The starting design is a 66-residue minibinder, two helices joined by a loop, set against a RimJ/RimL family protein N-acetyltransferase from Paenibacillaceae. Every structure and every conclusion about binding here comes from computational prediction, not measurement.

Target: MKIEIKLITPDEVEAYWQLRLLALQDSPEAFGATYEDSVGTPLDTVRGRIQLQADNFILGAYTEEGELVGMVGFRRYDGTKVQHKGFVWGMFVSPKARQQSVGRKLLQHLLERVERVEDLDQVTLMVVTSNEQARKLYLSLGFEVYGLERCALKYRGVYYDEELMVYRLNRS

Starting design: MTQAERNEALLRRLERMRAQVQEMQRRLYQYAADNGGASSAFTYLMERLWDAEGAVNVRIERVRSQ

Predicted starting complex, target first:
């Protein structure tokens, strides 16, 4: 499967939201949000999530046919003392596109983009500890574990631990 | 008061509300930085604030198109 990585634009909000809602149903333990709390959000409100800034964006993975099958978001922290940080959020690859390195491609493009953001020093993310495949991917890209939050999520009676990971950008 | 004057007053109120939501986001980013990063619990709350801002922006656009 050939995959193109590019910015998701606000005009693509319907495809974005369908993939996001699929993510919340398929992997509810990977996200703080739930399908139940999200499904009723008006698309015009959702459109505001899709920014086209160097330090605030969402990347999509598209098939040759133009289907959105993966996504990952980046946001810089807002605040004088914390704007040297940013975080990865909303990482998801559709089941039909798994085991084709789509997640790796998404993150590689994200890291290449944020390397060009001035005064950004570190990129953080979290991963539930039971997701060993994602954890191994993040480690292989240069993320390091810096924290563990035990019982970070509870969903339908099940607790999930989360590791916090950081990628330090090559700057002085 | 004319319609243009009413629209301008509404825009000012909506813009103040947006600024307040943005300030809440900044404070939440500060808490995340102080407490180990943007965990899922903090990301959940951030998403709610992002959607609140989105809803205010929709209203602003509607008033501006009048």
């Amino acid at each position: 499967m050939k995959i193109e990585i590019k910015l998701i634009t606000p005009d693509e909000v319907e495809a974005y939201w369908q993939l996001r809602l699929l993510a919340l149903q398929d992997s509810p333990e990977a996200f703080g949000a739930t399908y139940e709390d999200s499904v009723g959000t008006p698309l015009d409100t959702v459109r505001g999530r899709i920014q086209l800034q160097a330090d605030n964006f969402i990347l999509g993975a598209y098939t040759e046919e133009g289907e959105l099958v993966g996504m990952v978001g980046f946001r810089r922290y807002d605040g004088t003392k914390v704007q040297h940080k940013g975080f990865v959020w909303g990482m998801f690859v559709s089941p039909k596109a798994r085991q084709q390195s789509v997640g790796r491609k998404l993150l590689q493009h994200l890291l290449e983009r944020v390397e060009r953001v001035e005064d950004l020093d570190q990129v953080t993310l979290m991963v539930v500890t039971s997701n060993e495949q994602a954890r191994k991917l993040y480690l292989s890209l240069g993320f390091e574990v810096y924290g563990l939050e035990r019982c970070a999520l509870k969903y339908r009676g099940v607790y999930y631990d989360e590791e916090l990971m950081v990628y330090r950008l090559n700057r002085s | 008061m004319t319609q243009a004057e009413r629209n301008e007053a509404l825009l000012r109120r909506l813009e103040r509300m947006r600024a307040q939501v943005q300030e809440m986001q900044r404070r939440l980013y500060q808490y995340a930085a102080d407490n180990g990063g943007a965990s899922s619990a903090f990301t959940y709350l951030m998403e709610r604030l992002w959607d609140a801002e989105g809803a205010v922006n929709v209203r602003i656009e509607r008033v501006r198109s009048q």

The binder's first helix lies along the target's Tyr77 and Asp78, and its loop reaches target Tyr146. From the second helix, Trp50 rests against target Arg75, Phe87 and Trp89, while Glu47 forms salt bridges with target Arg20 and Arg49. Each trial swaps binder residues in the best design so far.

Thr43, in the second helix, only grazes target Phe87. Is binding preserved in the Thr43→Val variant?

Prediction: Preserved and improved, so this becomes the best design so far. Val43 settles against Phe87, as does binder Phe42, although binder Tyr44 loses a hydrogen bond to target Asp37. Replacing a hydroxyl with a methyl probably suits the aromatic surface.

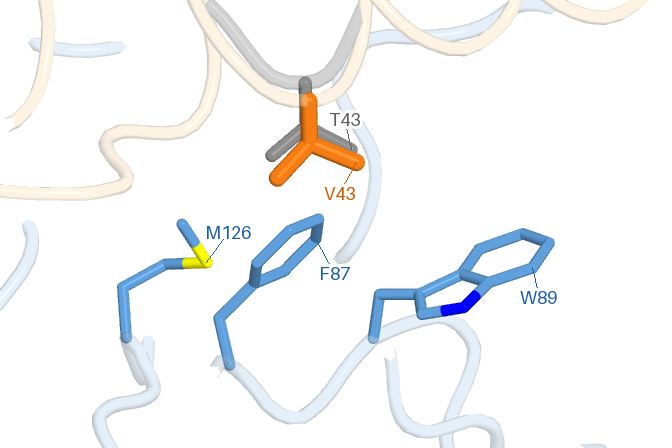
Thr43→Val near target Phe87, Trp89 and Met126, with the old side chain gray, the new one orange and target residues blue. In every panel, a dashed line is a polar contact in that particular model; a bond that most other predictions lack is treated as absent in the text.

In the first helix, Tyr29 lies against target Tyr77, Asp78 and Phe87, and Ala33 against target Val82. Do Tyr29→Phe and Ala33→Leu raise, lower or preserve binding?

Prediction: They lower it sharply. Both new residues keep the same partners, while binder Ala32 leaves target Tyr77 and binder Gln25 gains a hydrogen bond to target Arg75. These contacts do little to explain so large a drop.

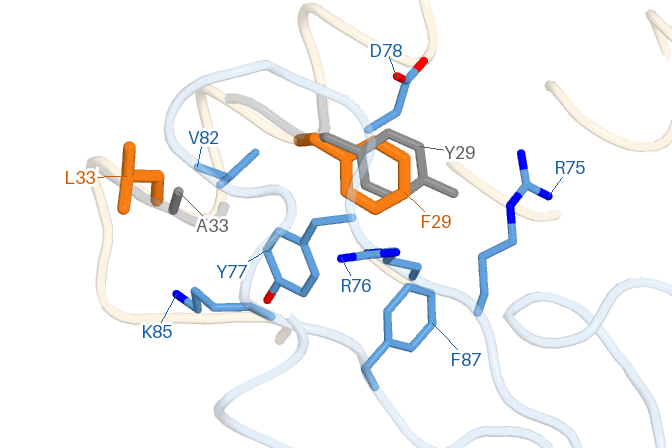
Tyr29→Phe and Ala33→Leu near target Tyr77, Asp78, Val82 and Phe87.

Arg26 pairs with target Asp78, Phe42 touches target Phe87, Glu47 bridges the target arginines, and Val58 meets target Asp44. Are Arg26→His, Phe42→Trp, Glu47→Tyr and Val58→Lys together positive, negative or null for affinity?

Prediction: Strongly negative, most likely. The binder cannot be placed reliably. Losing salt bridges is a plausible cause, but no single swap can be blamed.

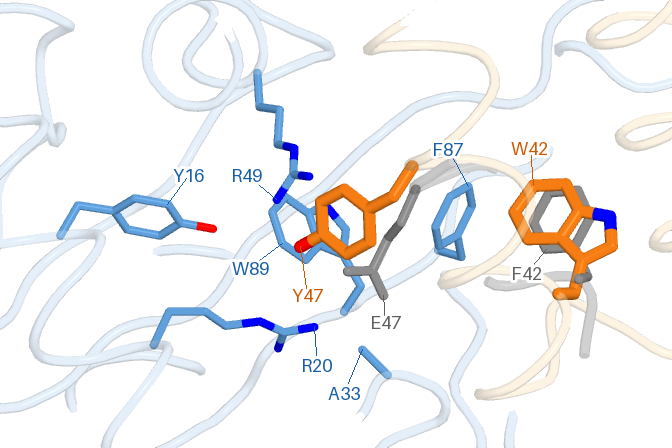
Glu47→Tyr and Phe42→Trp near target Arg20, Arg49, Phe87 and Trp89.

Ala32 touches target Tyr77, and the loop's Gly37 brushes target Tyr77 and Tyr146. Trp50 covers the target's aromatic patch, and Asp51 pairs with target Arg49. Do Ala32→Met, Gly37→Phe, Trp50→Lys and Asp51→Pro sacrifice binding strength?

Prediction: Yes, a great deal, and no dependable pose emerges. Proline may distort the helix, and lysine brings positive charge toward target arginines.

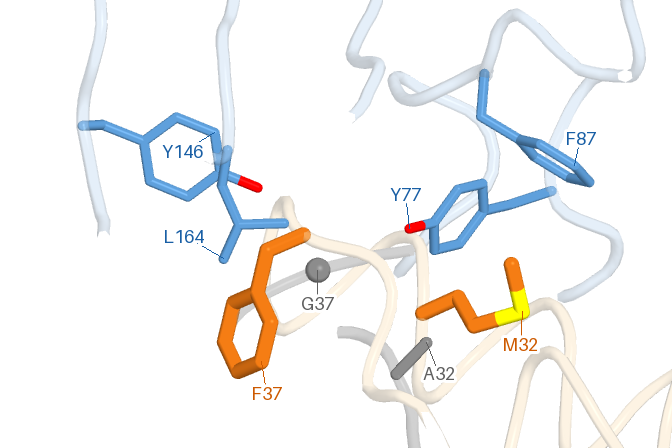
Gly37→Phe and Ala32→Met, laid onto the earlier design's pose, near target Tyr77, Phe87 and Tyr146.

Ser40 hydrogen-bonds to target Glu162, Tyr44 leans on target Gly32 and Ala33, and Tyr29 and Trp50 share target Phe87. Does a variant with Tyr29→Gln, Ser40→Phe, Tyr44→Asn and Trp50→Arg outperform the best design so far?

Prediction: No, it falls far short, and its placement is uncertain. Stripping several aromatic rings from the interface may be too much at once.

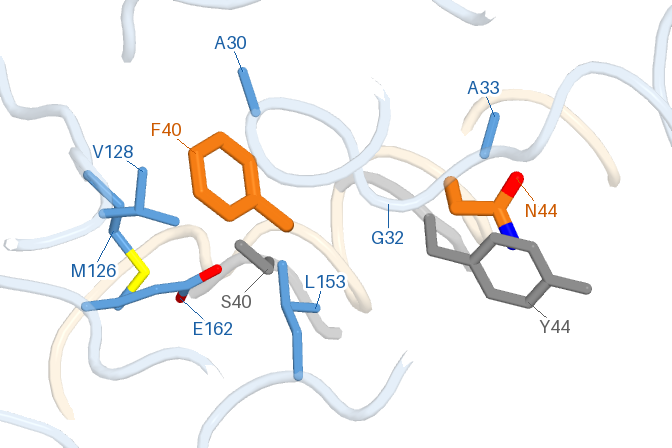
Ser40→Phe and Tyr44→Asn near target Gly32, Ala33, Leu153 and Glu162.

Gly37 sits lightly by target Tyr77 and Tyr146, and Phe42 rests on target Phe87. Is binding preserved with Gly37→Asn and Phe42→Glu?

Prediction: No, it is reduced. Asn37 hydrogen-bonds to target Lys85 and Tyr146, but Glu42 finds no lasting partner. Binder Ala38 also leaves Phe87, though binder Met46 moves in. The new polar bonds may not repay the disturbed nonpolar packing.

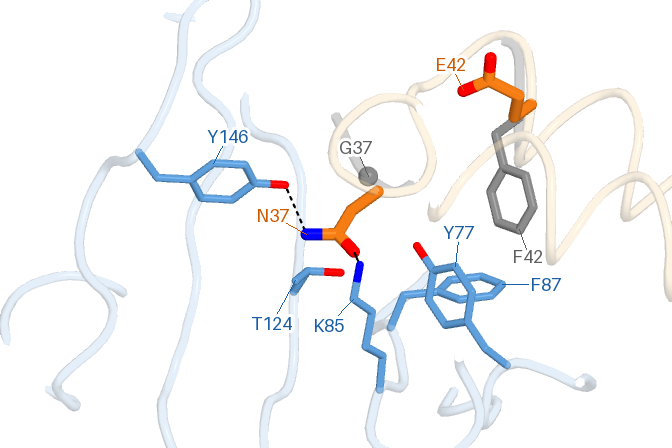
Gly37→Asn and Phe42→Glu near target Lys85, Phe87 and Tyr146.

Ala33 touches target Val82, Glu47 pairs with target Arg20 and Arg49, Arg48 sits near Arg49's like charge, and Arg62 skims target Asp44. Do Ala33→Ser, Glu47→Arg, Arg48→Ile and Arg62→Val raise, lower or preserve binding?

Prediction: They lower it greatly, leaving no trustworthy pose. Reversing the charge at position 47 would be expected to repel the target arginines, though that swap is not tested alone.

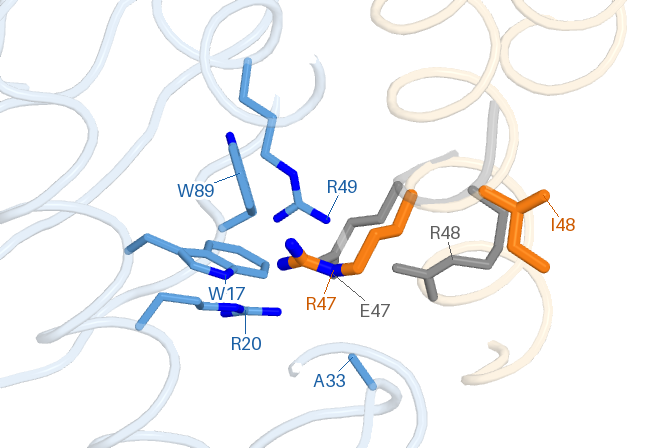
Glu47→Arg and Arg48→Ile, laid onto the earlier design's pose, near target Arg20, Arg49 and Trp89.

The loop's Ser39 grazes target Met126, Glu149 and Leu164, while Tyr44 lies on target Gly32 and Ala33. Are Ser39→Thr and Tyr44→Ala positive, negative or null for affinity?

Prediction: Positive, most likely, and both are carried forward. Thr39 makes the same faint contacts, and Ala44 keeps only Gly32. Alanine favors helices and may fit this loop more easily, but the contacts do not show which swap helps.

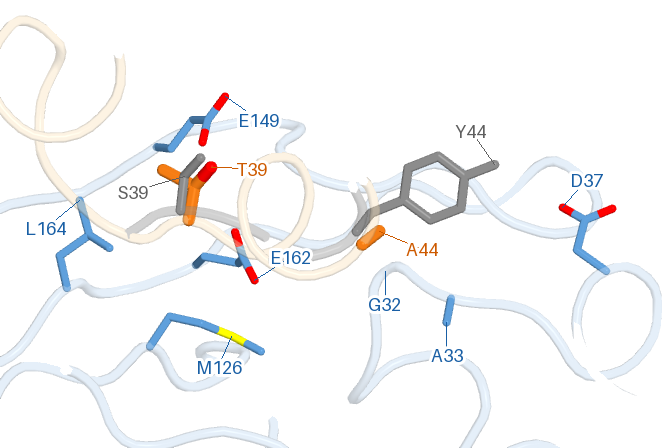
Tyr44→Ala and Ser39→Thr near target Gly32, Ala33, Met126 and Glu149.

Ser65, near the binder's end, has no regular target partner. Does Ser65→Ala sacrifice binding strength?

Prediction: No, strength is about the same, and the swap is not kept. Ala65 also stays clear of the target, which probably explains the indifference.

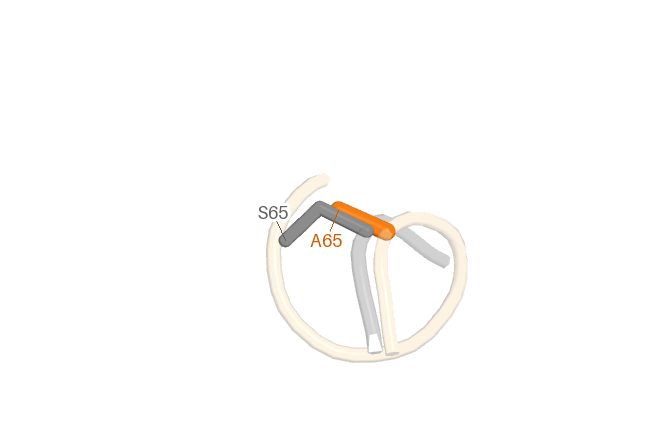
Ser65→Ala, with no target residue close enough to draw.

Ala38 touches target Phe87 and bonds through its backbone to target Tyr77. Ser40 meets target Leu153 and hydrogen-bonds to Glu162. Does the variant with Ala38→Glu and Ser40→Ile outperform the best design so far?

Prediction: No, it underperforms. Glu38 hydrogen-bonds to target Tyr77 and Thr124, and Ile40 spreads onto target Phe31, Gly32 and Ala152, holding Glu162 with a backbone hydrogen bond. Burying a charge or losing the serine hydroxyl may outweigh the broader contact.

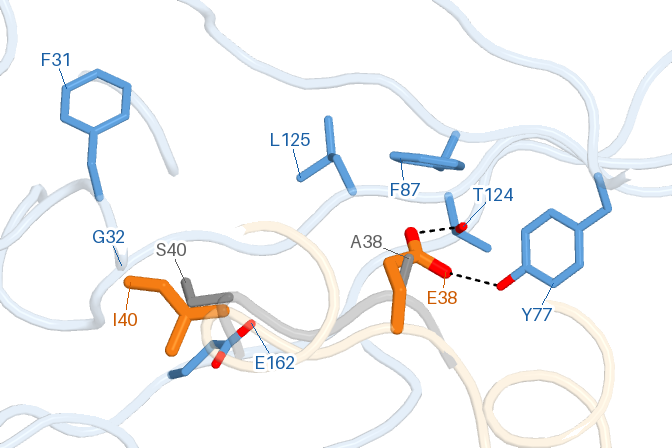
Ser40→Ile and Ala38→Glu near target Phe31, Tyr77, Thr124 and Glu162.

Tyr29 spans target Tyr77, Asp78 and Phe87. Is binding preserved in the Tyr29→His variant?

Prediction: No, it is reduced. His29 keeps Tyr77 and hydrogen-bonds to the backbone of Asp78, but misses Phe87. The smaller, more polar ring probably covers this surface less well.

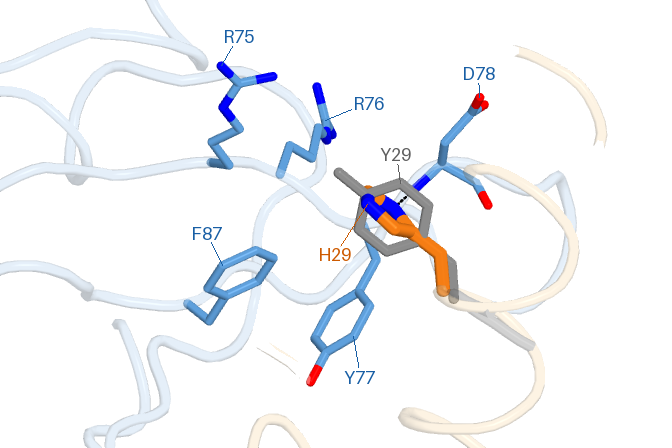
Tyr29→His near target Tyr77, Asp78 and Phe87.

Starting again from tyrosine and those same partners, does Tyr29→Arg raise, lower or preserve binding?

Prediction: It lowers it steeply. Arg29 forms a salt bridge with target Asp78 but comes close to target Arg75, and both it and binder Trp50 are now off target Phe87. Repulsion and lost aromatic packing probably outweigh the bridge.

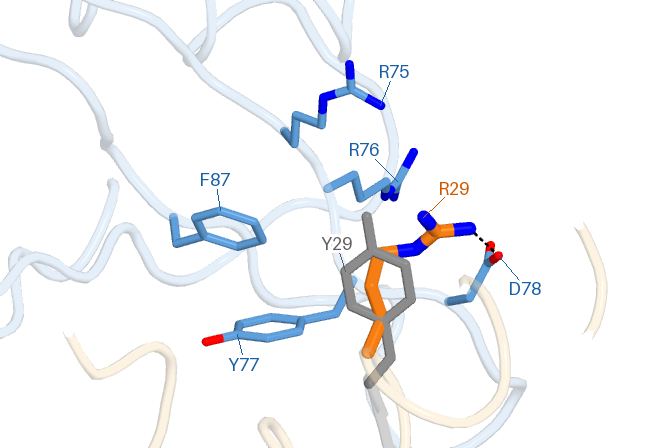
Tyr29→Arg near target Arg75, Tyr77, Asp78 and Phe87.

Tyr29 and Glu47 meet opposite sides of the aromatic patch, at target Phe87 and Trp89, and Glu47 also pairs with target Arg20 and Arg49. Are Tyr29→Ile and Glu47→Gln positive, negative or null for affinity?

Prediction: Strongly negative, most likely, with no reliable placement. Glutamine keeps glutamate's shape without its charge, and isoleucine lacks the ring. Either loss could be responsible.

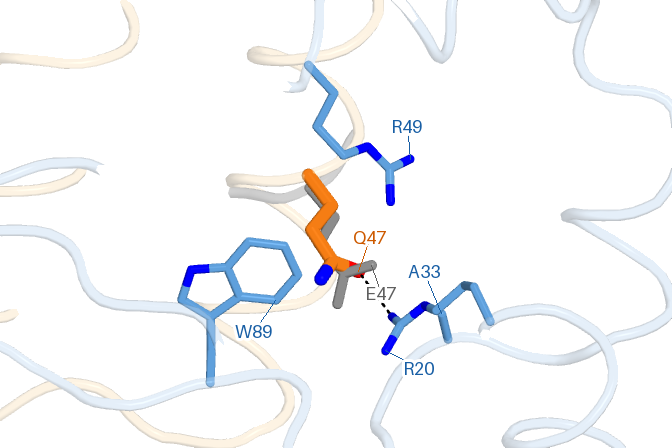
Glu47→Gln near target Arg20, Arg49 and Trp89.

Met17 and Gln22 have no stable target contacts, Arg48 hydrogen-bonds to the backbone of target Asp37, and Gly54 just reaches target Thr45. Do Met17→Arg, Gln22→Arg, Arg48→Lys and Gly54→Ser sacrifice binding strength?

Prediction: No, strength improves, and all four are carried forward. Ser54 nestles against Thr45 and hydrogen-bonds to its backbone, Lys48 only brushes Asp37, and the new arginines remain unpartnered. Serine may fill a small gap, though its contribution is not isolated.

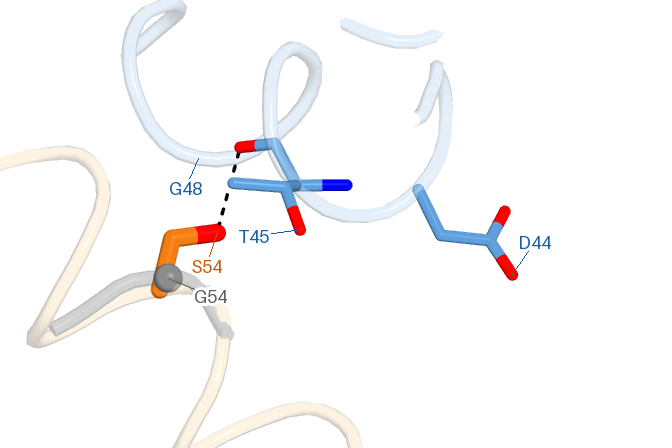
Gly54→Ser near target Asp44, Thr45 and Gly48.

Ala38 meets target Tyr77 and Phe87, while Thr39 skims target Met126, Glu149 and Leu164. Does the variant with Ala38→Val and Thr39→Val outperform the best design so far?

Prediction: No, it is on par and is not kept. Val38 retains the backbone bond and adds Met126, and Val39 sits more firmly on Glu149 and Leu164. The loop seems to tolerate modest nonpolar bulk without profiting from it.

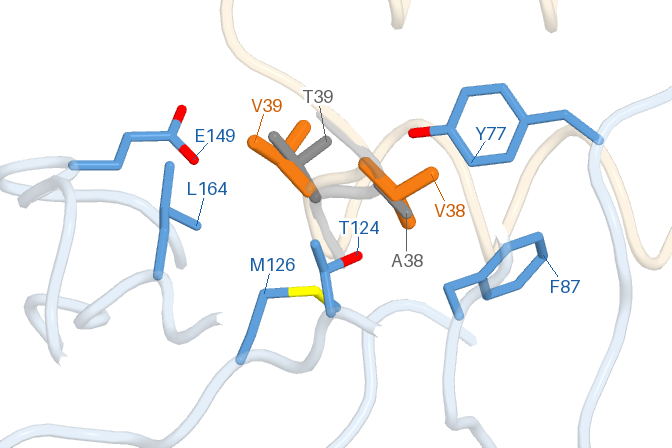
Ala38→Val and Thr39→Val near target Tyr77, Met126, Glu149 and Leu164.

Trp50 lies across target Arg75, Phe87 and Trp89. Is binding preserved in the Trp50→Val variant?

Prediction: No, it is reduced. Val50 touches only target Arg49, while binder Tyr29 loses Phe87 and binder Val43 loses Trp89. The broad indole ring probably both covers the patch and steadies neighboring contacts.

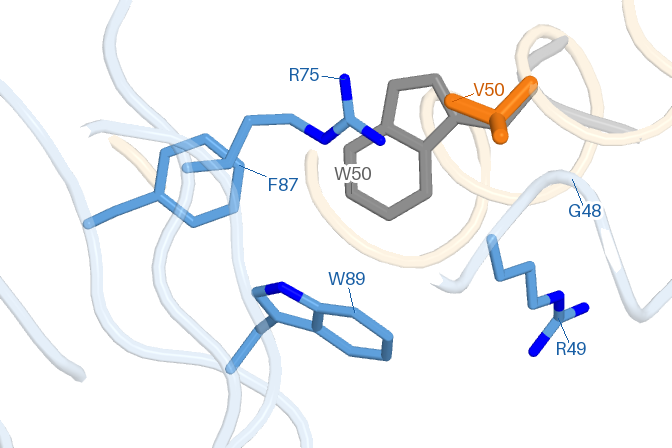
Trp50→Val near target Arg49, Arg75, Phe87 and Trp89.

Tyr29 rests on target Tyr77, Asp78 and Phe87, and Thr39 lightly meets target Met126, Glu149 and Leu164. Do Tyr29→His and Thr39→Ala raise, lower or preserve binding?

Prediction: They lower it. His29 again bonds to the backbone of Asp78 and misses Phe87, binder Ala32 leaves Tyr77, and Ala39 makes only faint contacts. The histidine's earlier result makes it the likelier cause.

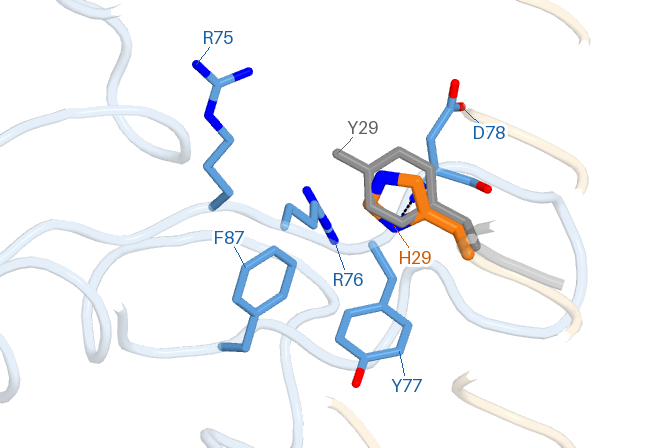
Tyr29→His near target Tyr77, Asp78 and Phe87.

The best design overall carries Met17→Arg, Gln22→Arg, Ser39→Thr, Thr43→Val, Tyr44→Ala, Arg48→Lys and Gly54→Ser. It is predicted to bind far better than the start, with a confidently modelled interface.

Final design: MTQAERNEALLRRLERRRAQVREMQRRLYQYAADNGGATSAFVALMEKLWDAESAVNVRIERVRSQ

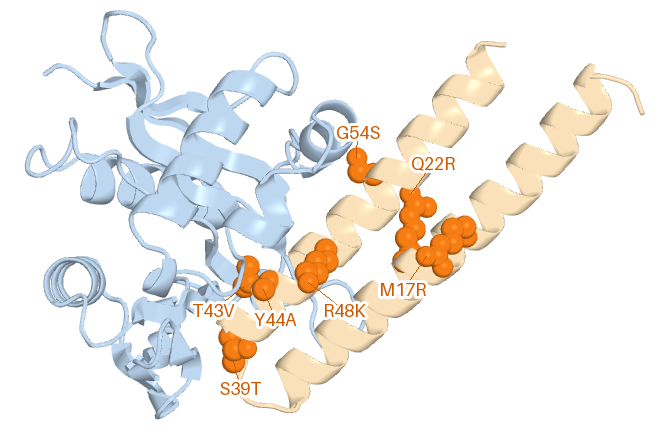
The final complex, with the target pale blue, the binder pale orange and side chains that differ from the start as orange spheres.

The predictions favor a binder that covers target Phe87 and Trp89 with aromatic and nonpolar side chains. Single swaps support tyrosine at binder position 29, tryptophan at 50 and valine at 43, and Phe42 adds to the same patch. Beside it, binder Glu47 and Asp51 complement the target's arginines. Every variant lacking Glu47 fares far worse, although each has other swaps too.

Around this core, the predictions favor small binder residues: Ser40 by target Glu162, Ala44 by target Gly32 and Ser54 by target Thr45, all on the evidence of combined swaps. The loop should keep its backbone bonds to target Tyr77 and Tyr146. They disfavor positive charge near target Arg75, shrinking the rings at binder positions 29 and 50, and giving up contact with target Phe87 for a new hydrogen bond or salt bridge.